Biochemist: The starting design is a 69-residue minibinder: SLAPLTRAQVRRTLAVMEAAVVEVERTGTREAIRRAKDDVTMFARNFRRHGDRDALARLEALGRRLPGQ

Its target is a bacterial cupin domain-containing protein: MWRLYSGDDGQSHFEELRPPTGPLENSPMQAATGITFRQSEPGEFIDFHVAPRRQYVITLAGYVEIGLGDGTSKVLGPGDVMLAEDLTGKGHTTRIVGRETRLSVAVPLA

Predicted structure:
């Protein structure tokens, strides 16, 4: 699980989020305002942009490359969860990669 | 500088690339070739930025399976 956030350098960064370890532990409950399902095709690209709001983005099928201003990236696929909260600065790129349609869900936080 | 890519990220990226290459070998459409070449280019840039020479070499071997323009 990954957190995408705005650094003091005006760039987006990744931080690994680890769930609590141990039997039957849950993360703290978080209030959400809604849920949106998305379908995207390989080759679709959004140049540098910020997250529109704090939201979880969960990939259900297909693959996305999330690119940072320093030229690095991560490929997220089925089962990956990203907390997108890079609300300021340069933001990140979004590129649908591979050969499969991406199915994803966005869950905005309150 | 940059933290190394995790083994899981490297494996995922290479698996995505291989699946795209296999699709090109089966269908050979111009659009599939173009998308796969874009993927090779961008994945290679990422592996270079992280200094992962082994991952880069494996990616480039996959890219050499793609037809020329």
């Amino acid at each position: 699980m990954w957190r995408l956030y705005s650094g003091d350098d005006g760039q987006s960064h990744f931080e690994e989020l680890r769930p609590p370890t141990g039997p039957l532990e849950n993360s703290p409950m978080q209030a959400a305002t809604g849920i949106t399902f998305r379908q995207s095709e390989p080759g679709e690209f959004i140049d540098f942009h910020v997250a529109p709001r704090r939201q979880y983005v969960i990939t259900l099928a297909g693959y996305v490359e999330i690119g940072l201003g320093d030229g690095t990236s991560k490929v997220l696929g089925p089962g990956d969860v990203m907390l997108a909260e890079d609300l300021t600065g340069k933001g990140h790129t979004t590129r649908i990669v591979g050969r499969e349609t991406r199915l994803s869900v966005a869950v905005p936080l309150a | 500088s940059l933290a190394p890519l995790t083994r899981a990220q490297v494996r995922r990226t290479l698996a995505v690339m291989e699946a795209a290459v296999v699709e090109v070998e089966r269908t050979g459409t111009r659009e599939a070739i173009r998308r796969a070449k874009d993927d090779v280019t961008m994945f290679a840039r990422n592996f270079r930025r992280h200094g992962d020479r082994d991952a880069l070499a494996r990616l480039e071997a996959l890219g050499r399976r793609l037809p020329g323009q």

How does the binder sit?

Structural biologist: Two helices lie against the target's strands and loops. From helix 1, Q9 hydrogen-bonds to the backbone of target V75, while R12 and E23 form salt bridges with target D80 and R99. From helix 2, D39 pairs with target R95, F43 covers target V75 and V97, and N46 and R49 hydrogen-bond to the target's backbone. All the structures and outcomes here are computed predictions, untested by experiment.

Biochemist: What does the first trial, V22->L in the binder, do?

Structural biologist: It is predicted to be beneficial. V22, in helix 1, has no steady target contact, whereas the longer leucine just reaches target R99. So light a touch may not explain the gain. L22 joins the parent sequence, the running best on which each trial builds.

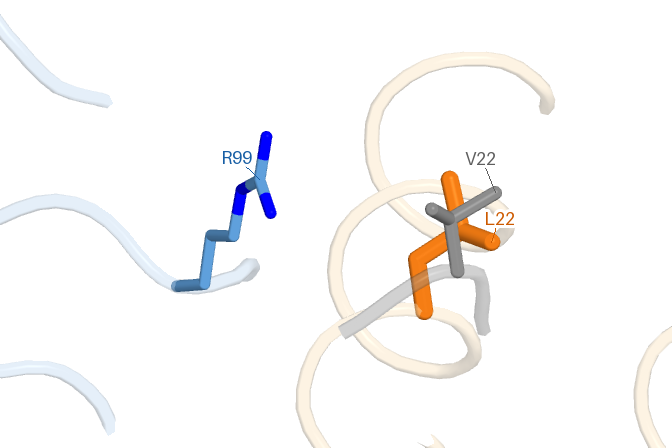
V22->L near target R99, with the old side chain gray, the new one orange and target residues blue. In every panel, a dashed line is a polar contact in that particular model; the text follows the consensus of the predictions, so the two can differ.

Biochemist: What about R35->V/F43->Y?

Structural biologist: The pair is predicted to be strongly deleterious. In helix 2, R35 rests against target P42 and G43, and F43 against target E65, V75 and V97. The variant cannot be placed reliably, and this trial cannot separate the two mutations.

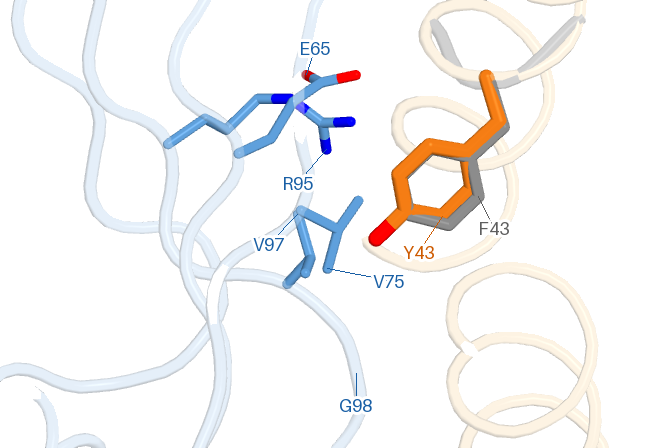
F43->Y, with the variant laid onto the parent's pose beside target E65, V75, R95, V97 and G98.

Biochemist: And R7->A?

Structural biologist: The prediction is strongly deleterious, although neither residue at this helix 1 position steadily contacts the target. Elsewhere, binder R12 and D39 lose hydrogen bonds to the target backbone, and binder R26 nears the like-charged target R99. The effect may be indirect.

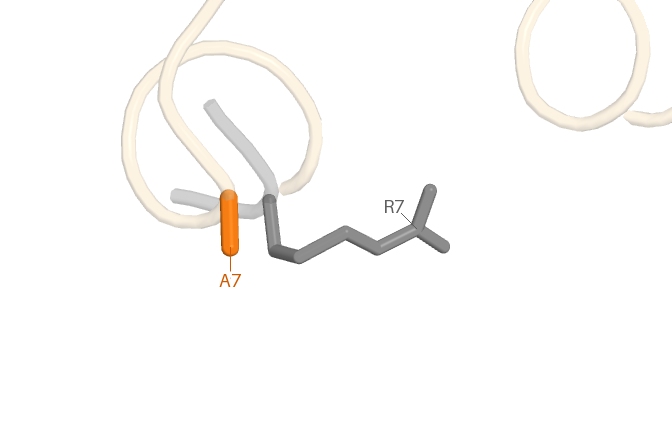
R7->A, with no target residue close enough to draw.

Biochemist: How does D39->Y fare?

Structural biologist: It is predicted to be highly deleterious. Besides pairing with target R95, D39 touches target V97 and hydrogen-bonds to the backbone of target G98. No dependable pose emerges with tyrosine, whose bulk and lack of charge probably suit this spot poorly.

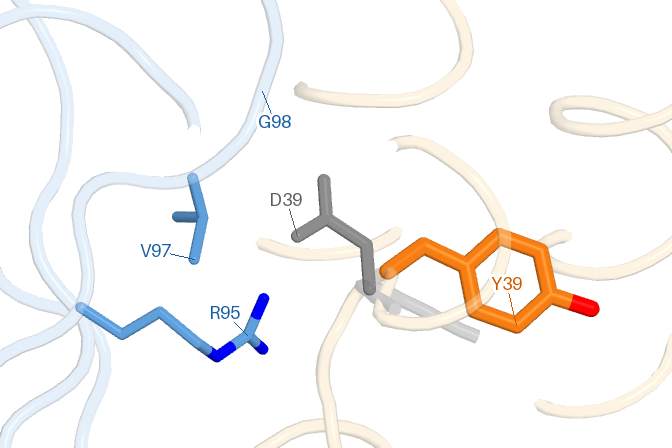
D39->Y, overlaid on the parent's pose with target R95, V97 and G98.

Biochemist: What happens with R35->W?

Structural biologist: A large deleterious effect is predicted, and the binder's placement becomes uncertain. Arginine's flexible chain lies along target P42 and G43, a fit that a rigid tryptophan ring may be unable to copy.

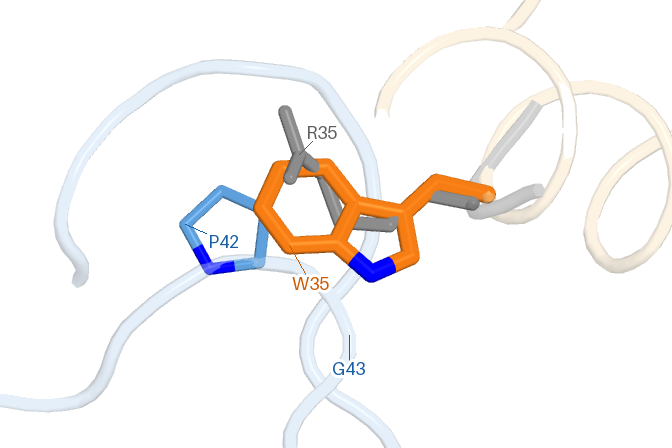
R35->W beside target P42 and G43.

Biochemist: And F43->Y alone?

Structural biologist: That is predicted to be strongly deleterious too. The binder adopts a different pose, where tyrosine contacts target Y63 and hydrogen-bonds to target E100 and the backbone of target R99. The added hydroxyl is plausibly unwelcome at phenylalanine's original site, against the hydrophobic target V75 and V97.

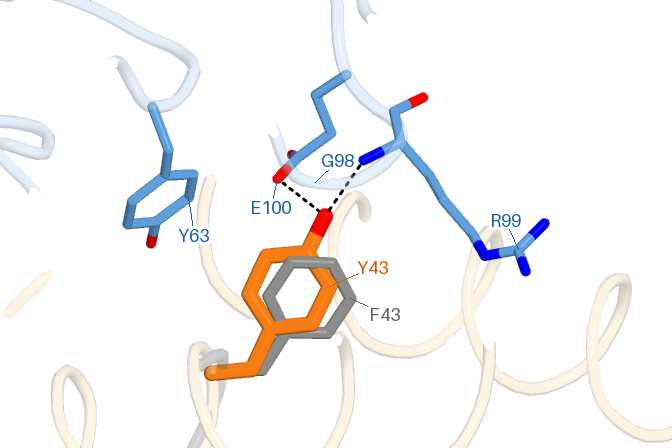
F43->Y, with the old binder laid onto the new pose near target Y63, G98, R99 and E100.

Biochemist: What comes of A20->L/N46->H?

Structural biologist: Together they are predicted to be severely deleterious. A20, in helix 1, sits against target G98. N46 contacts target T72 and S73, hydrogen-bonding to the latter's backbone. Either larger residue could disturb a close fit, but the pose is uncertain and neither can be singled out.

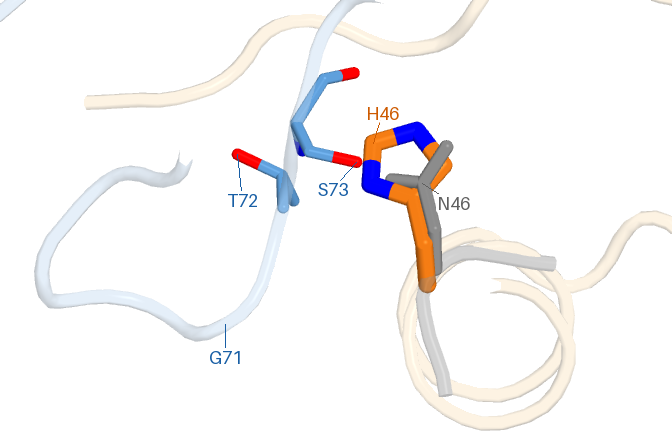
N46->H, overlaid on the parent's pose with target G71, T72 and S73.

Biochemist: How about R45->I?

Structural biologist: It comes out as strongly deleterious in the predictions. R45, in helix 2, only grazes target G71, and isoleucine makes fuller contact. Target R99 gains a salt bridge with binder E23, but also a like-charged neighbour in binder R26. These mixed changes don't readily explain the loss.

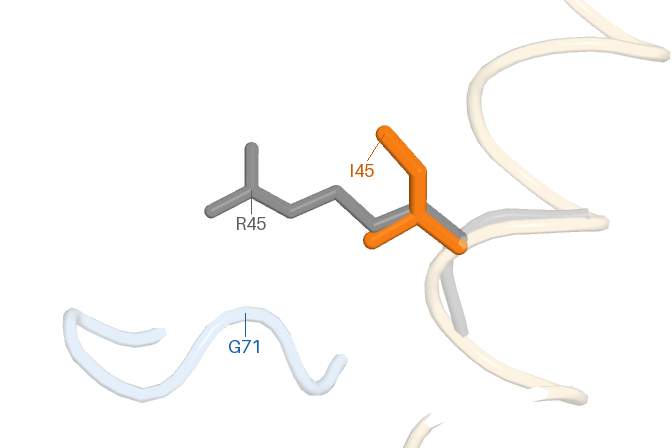
R45->I beside target G71.

Biochemist: What does Q9->G do?

Structural biologist: It is predicted to be highly deleterious, leaving no trustworthy pose. Glycine has no side chain to replace glutamine's hydrogen bond to the backbone of target V75, and it may also loosen helix 1.

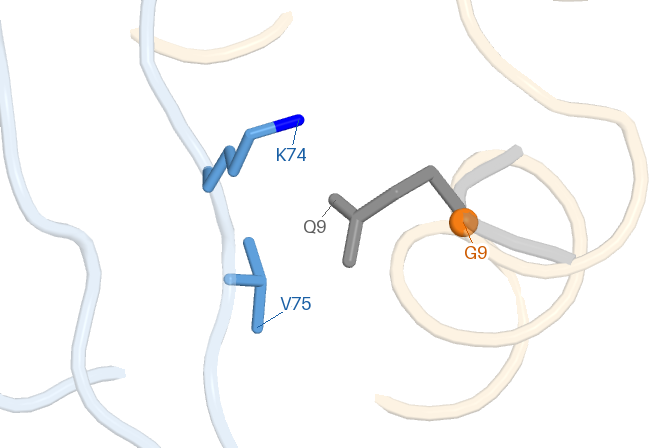
Q9->G, overlaid on the parent's pose with target K74 and V75.

Biochemist: And A20->N?

Structural biologist: That is predicted to be neutral, so the parent sequence stays. Asparagine touches target G98 as alanine does, suggesting room for a modest polar group. Elsewhere, binder V16 loses contact with target V97, and binder R12 trades a hydrogen bond to the target backbone for contact with target G77.

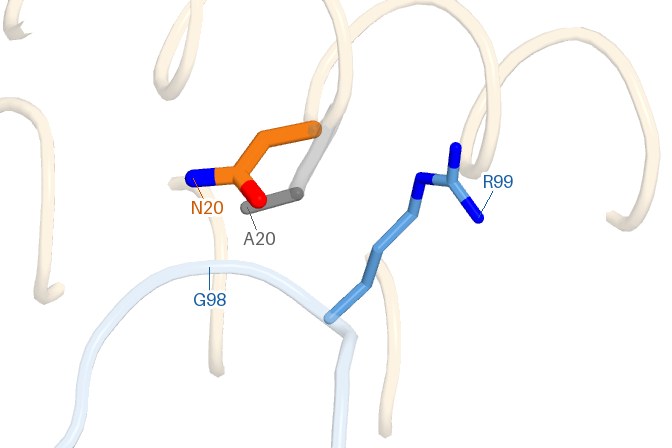
A20->N beside target G98 and R99.

Biochemist: What about R12->N?

Structural biologist: A strongly deleterious result is predicted. R12 lies against target Y63 and V75, hydrogen-bonds to the latter's backbone and pairs with target D80. The variant's placement is unresolved, but a short, neutral asparagine probably supplies neither the reach nor the charge.

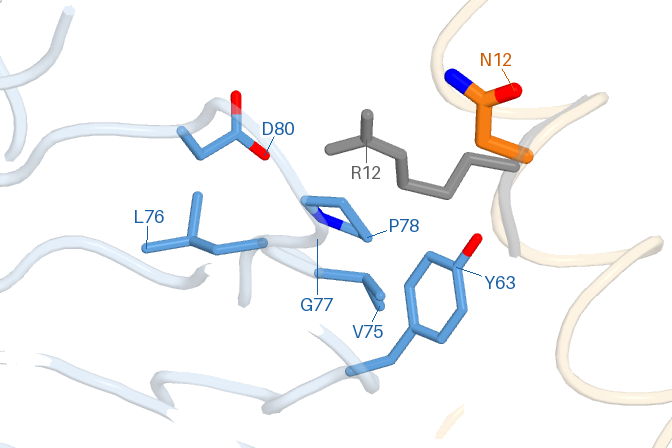
R12->N, overlaid on the parent's pose near target Y63, V75 and D80.

Biochemist: How does A19->G turn out?

Structural biologist: It is predicted to be beneficial. A19, in helix 1, presses against target R99, while glycine only brushes it. Removing the methyl group might give that arginine room, though the contacts don't settle the reason. G19 joins L22 in the parent sequence.

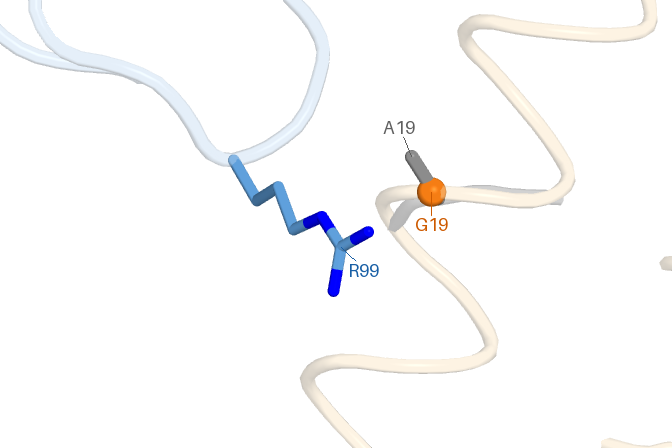
A19->G beside target R99.

Biochemist: And E23->K?

Structural biologist: This mutation is predicted to be severely deleterious. In the parent sequence, E23 lies against target R99, though without the starting salt bridge. Lysine gives no reliable pose, possibly because it puts one positive charge beside another.

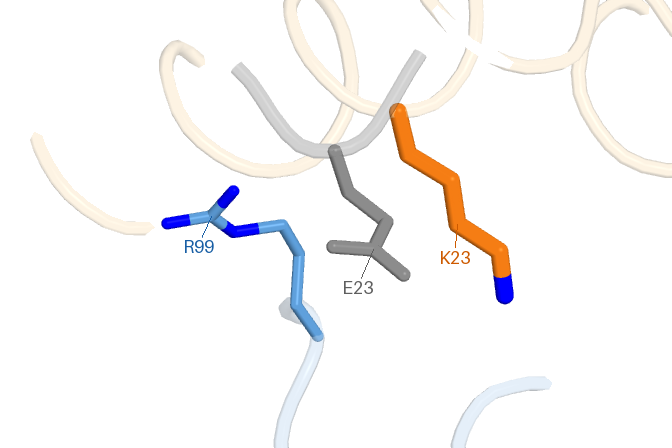
E23->K beside target R99.

Biochemist: What happens with A20->R?

Structural biologist: The predicted effect is strongly deleterious, with the pose in doubt. Alanine and asparagine both fit against target G98, so arginine may be too large, or its charge may be unwelcome near target R99.

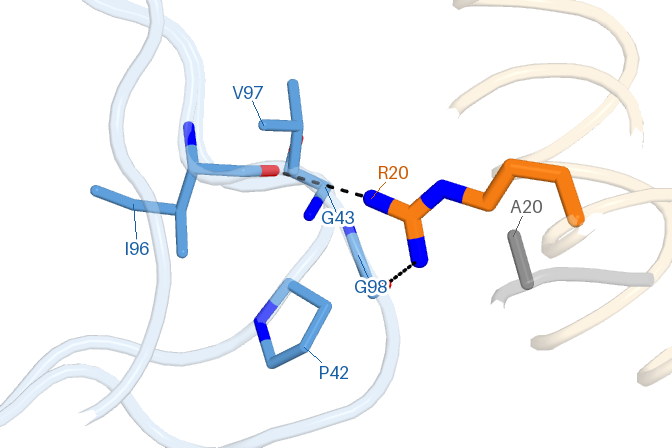
A20->R with target P42, G43, I96, V97 and G98.

Biochemist: How about Q9->V?

Structural biologist: It is predicted to be highly deleterious. Here Q9 contacts target K74 as well as bonding to the backbone of target V75. Valine, like glycine, leaves the placement uncertain, which points to a need for glutamine's reach and hydrogen-bonding amide.

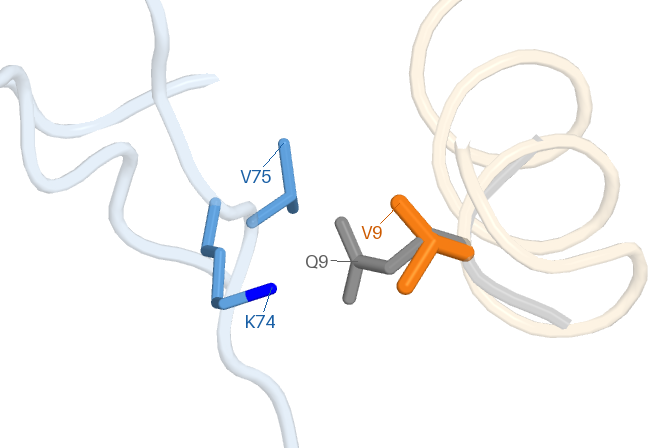
Q9->V, overlaid on the parent's pose with target K74 and V75.

Biochemist: What does R12->K/D38->K do?

Structural biologist: The pair is predicted to be beneficial, and both enter the parent sequence. K12 keeps arginine's contacts with target Y63 and V75 and its salt bridge with target D80. In helix 2, D38 scarcely meets target R95, whereas K38 lies against it despite the like charge, perhaps using its long hydrocarbon stem. Binder R49 loses contact with target G71. Neither mutation can be credited alone.

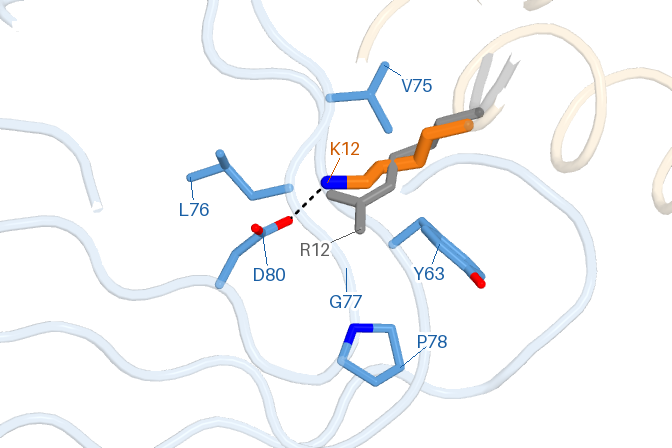
R12->K near target Y63, V75 and D80.

Biochemist: Which design is best overall?

Structural biologist: The one carrying R12->K/A19->G/V22->L/D38->K, a combination predicted to be strongly beneficial relative to the start, with a confidently modelled interface: SLAPLTRAQVRKTLAVMEGAVLEVERTGTREAIRRAKKDVTMFARNFRRHGDRDALARLEALGRRLPGQ

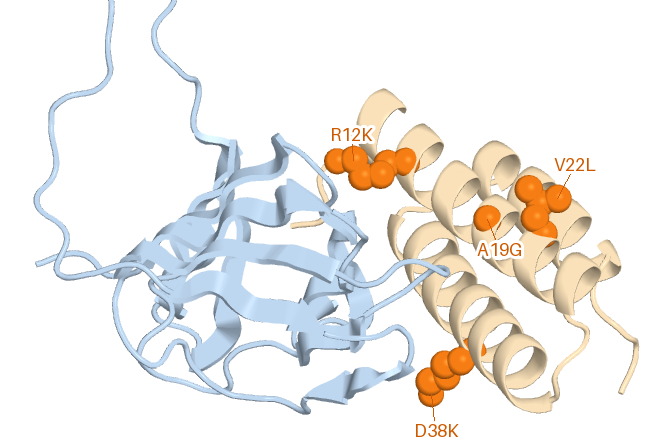
The final complex, with the target pale blue, the binder pale orange and side chains that differ from the start as orange spheres.

Biochemist: So what does this target want from a binder?

Structural biologist: On helix 1, the predictions favor glutamine at 9 to hydrogen-bond to the backbone of target V75, and a long, positive side chain at 12 to reach target D80. Around target G98 and R99, they favor binder glycine at 19, a compact residue at 20, leucine at 22 and glutamate at 23.

On helix 2, they favor arginine at 35 against target P42 and G43, aspartate at 39 by the backbone of target G98, and phenylalanine at 43 over target V75 and V97. Binder N46 and R49 keep their hydrogen bonds to the target backbone, though neither is varied alone, and binder K38 is supported only alongside K12.

They argue against shortening binder residue 9, a short neutral residue at 12, tryptophan at 35, tyrosine at 39 or 43, and positive residues at 20 or 23. They also favor keeping binder R7 and R45: little direct contact does not make a residue safe to replace.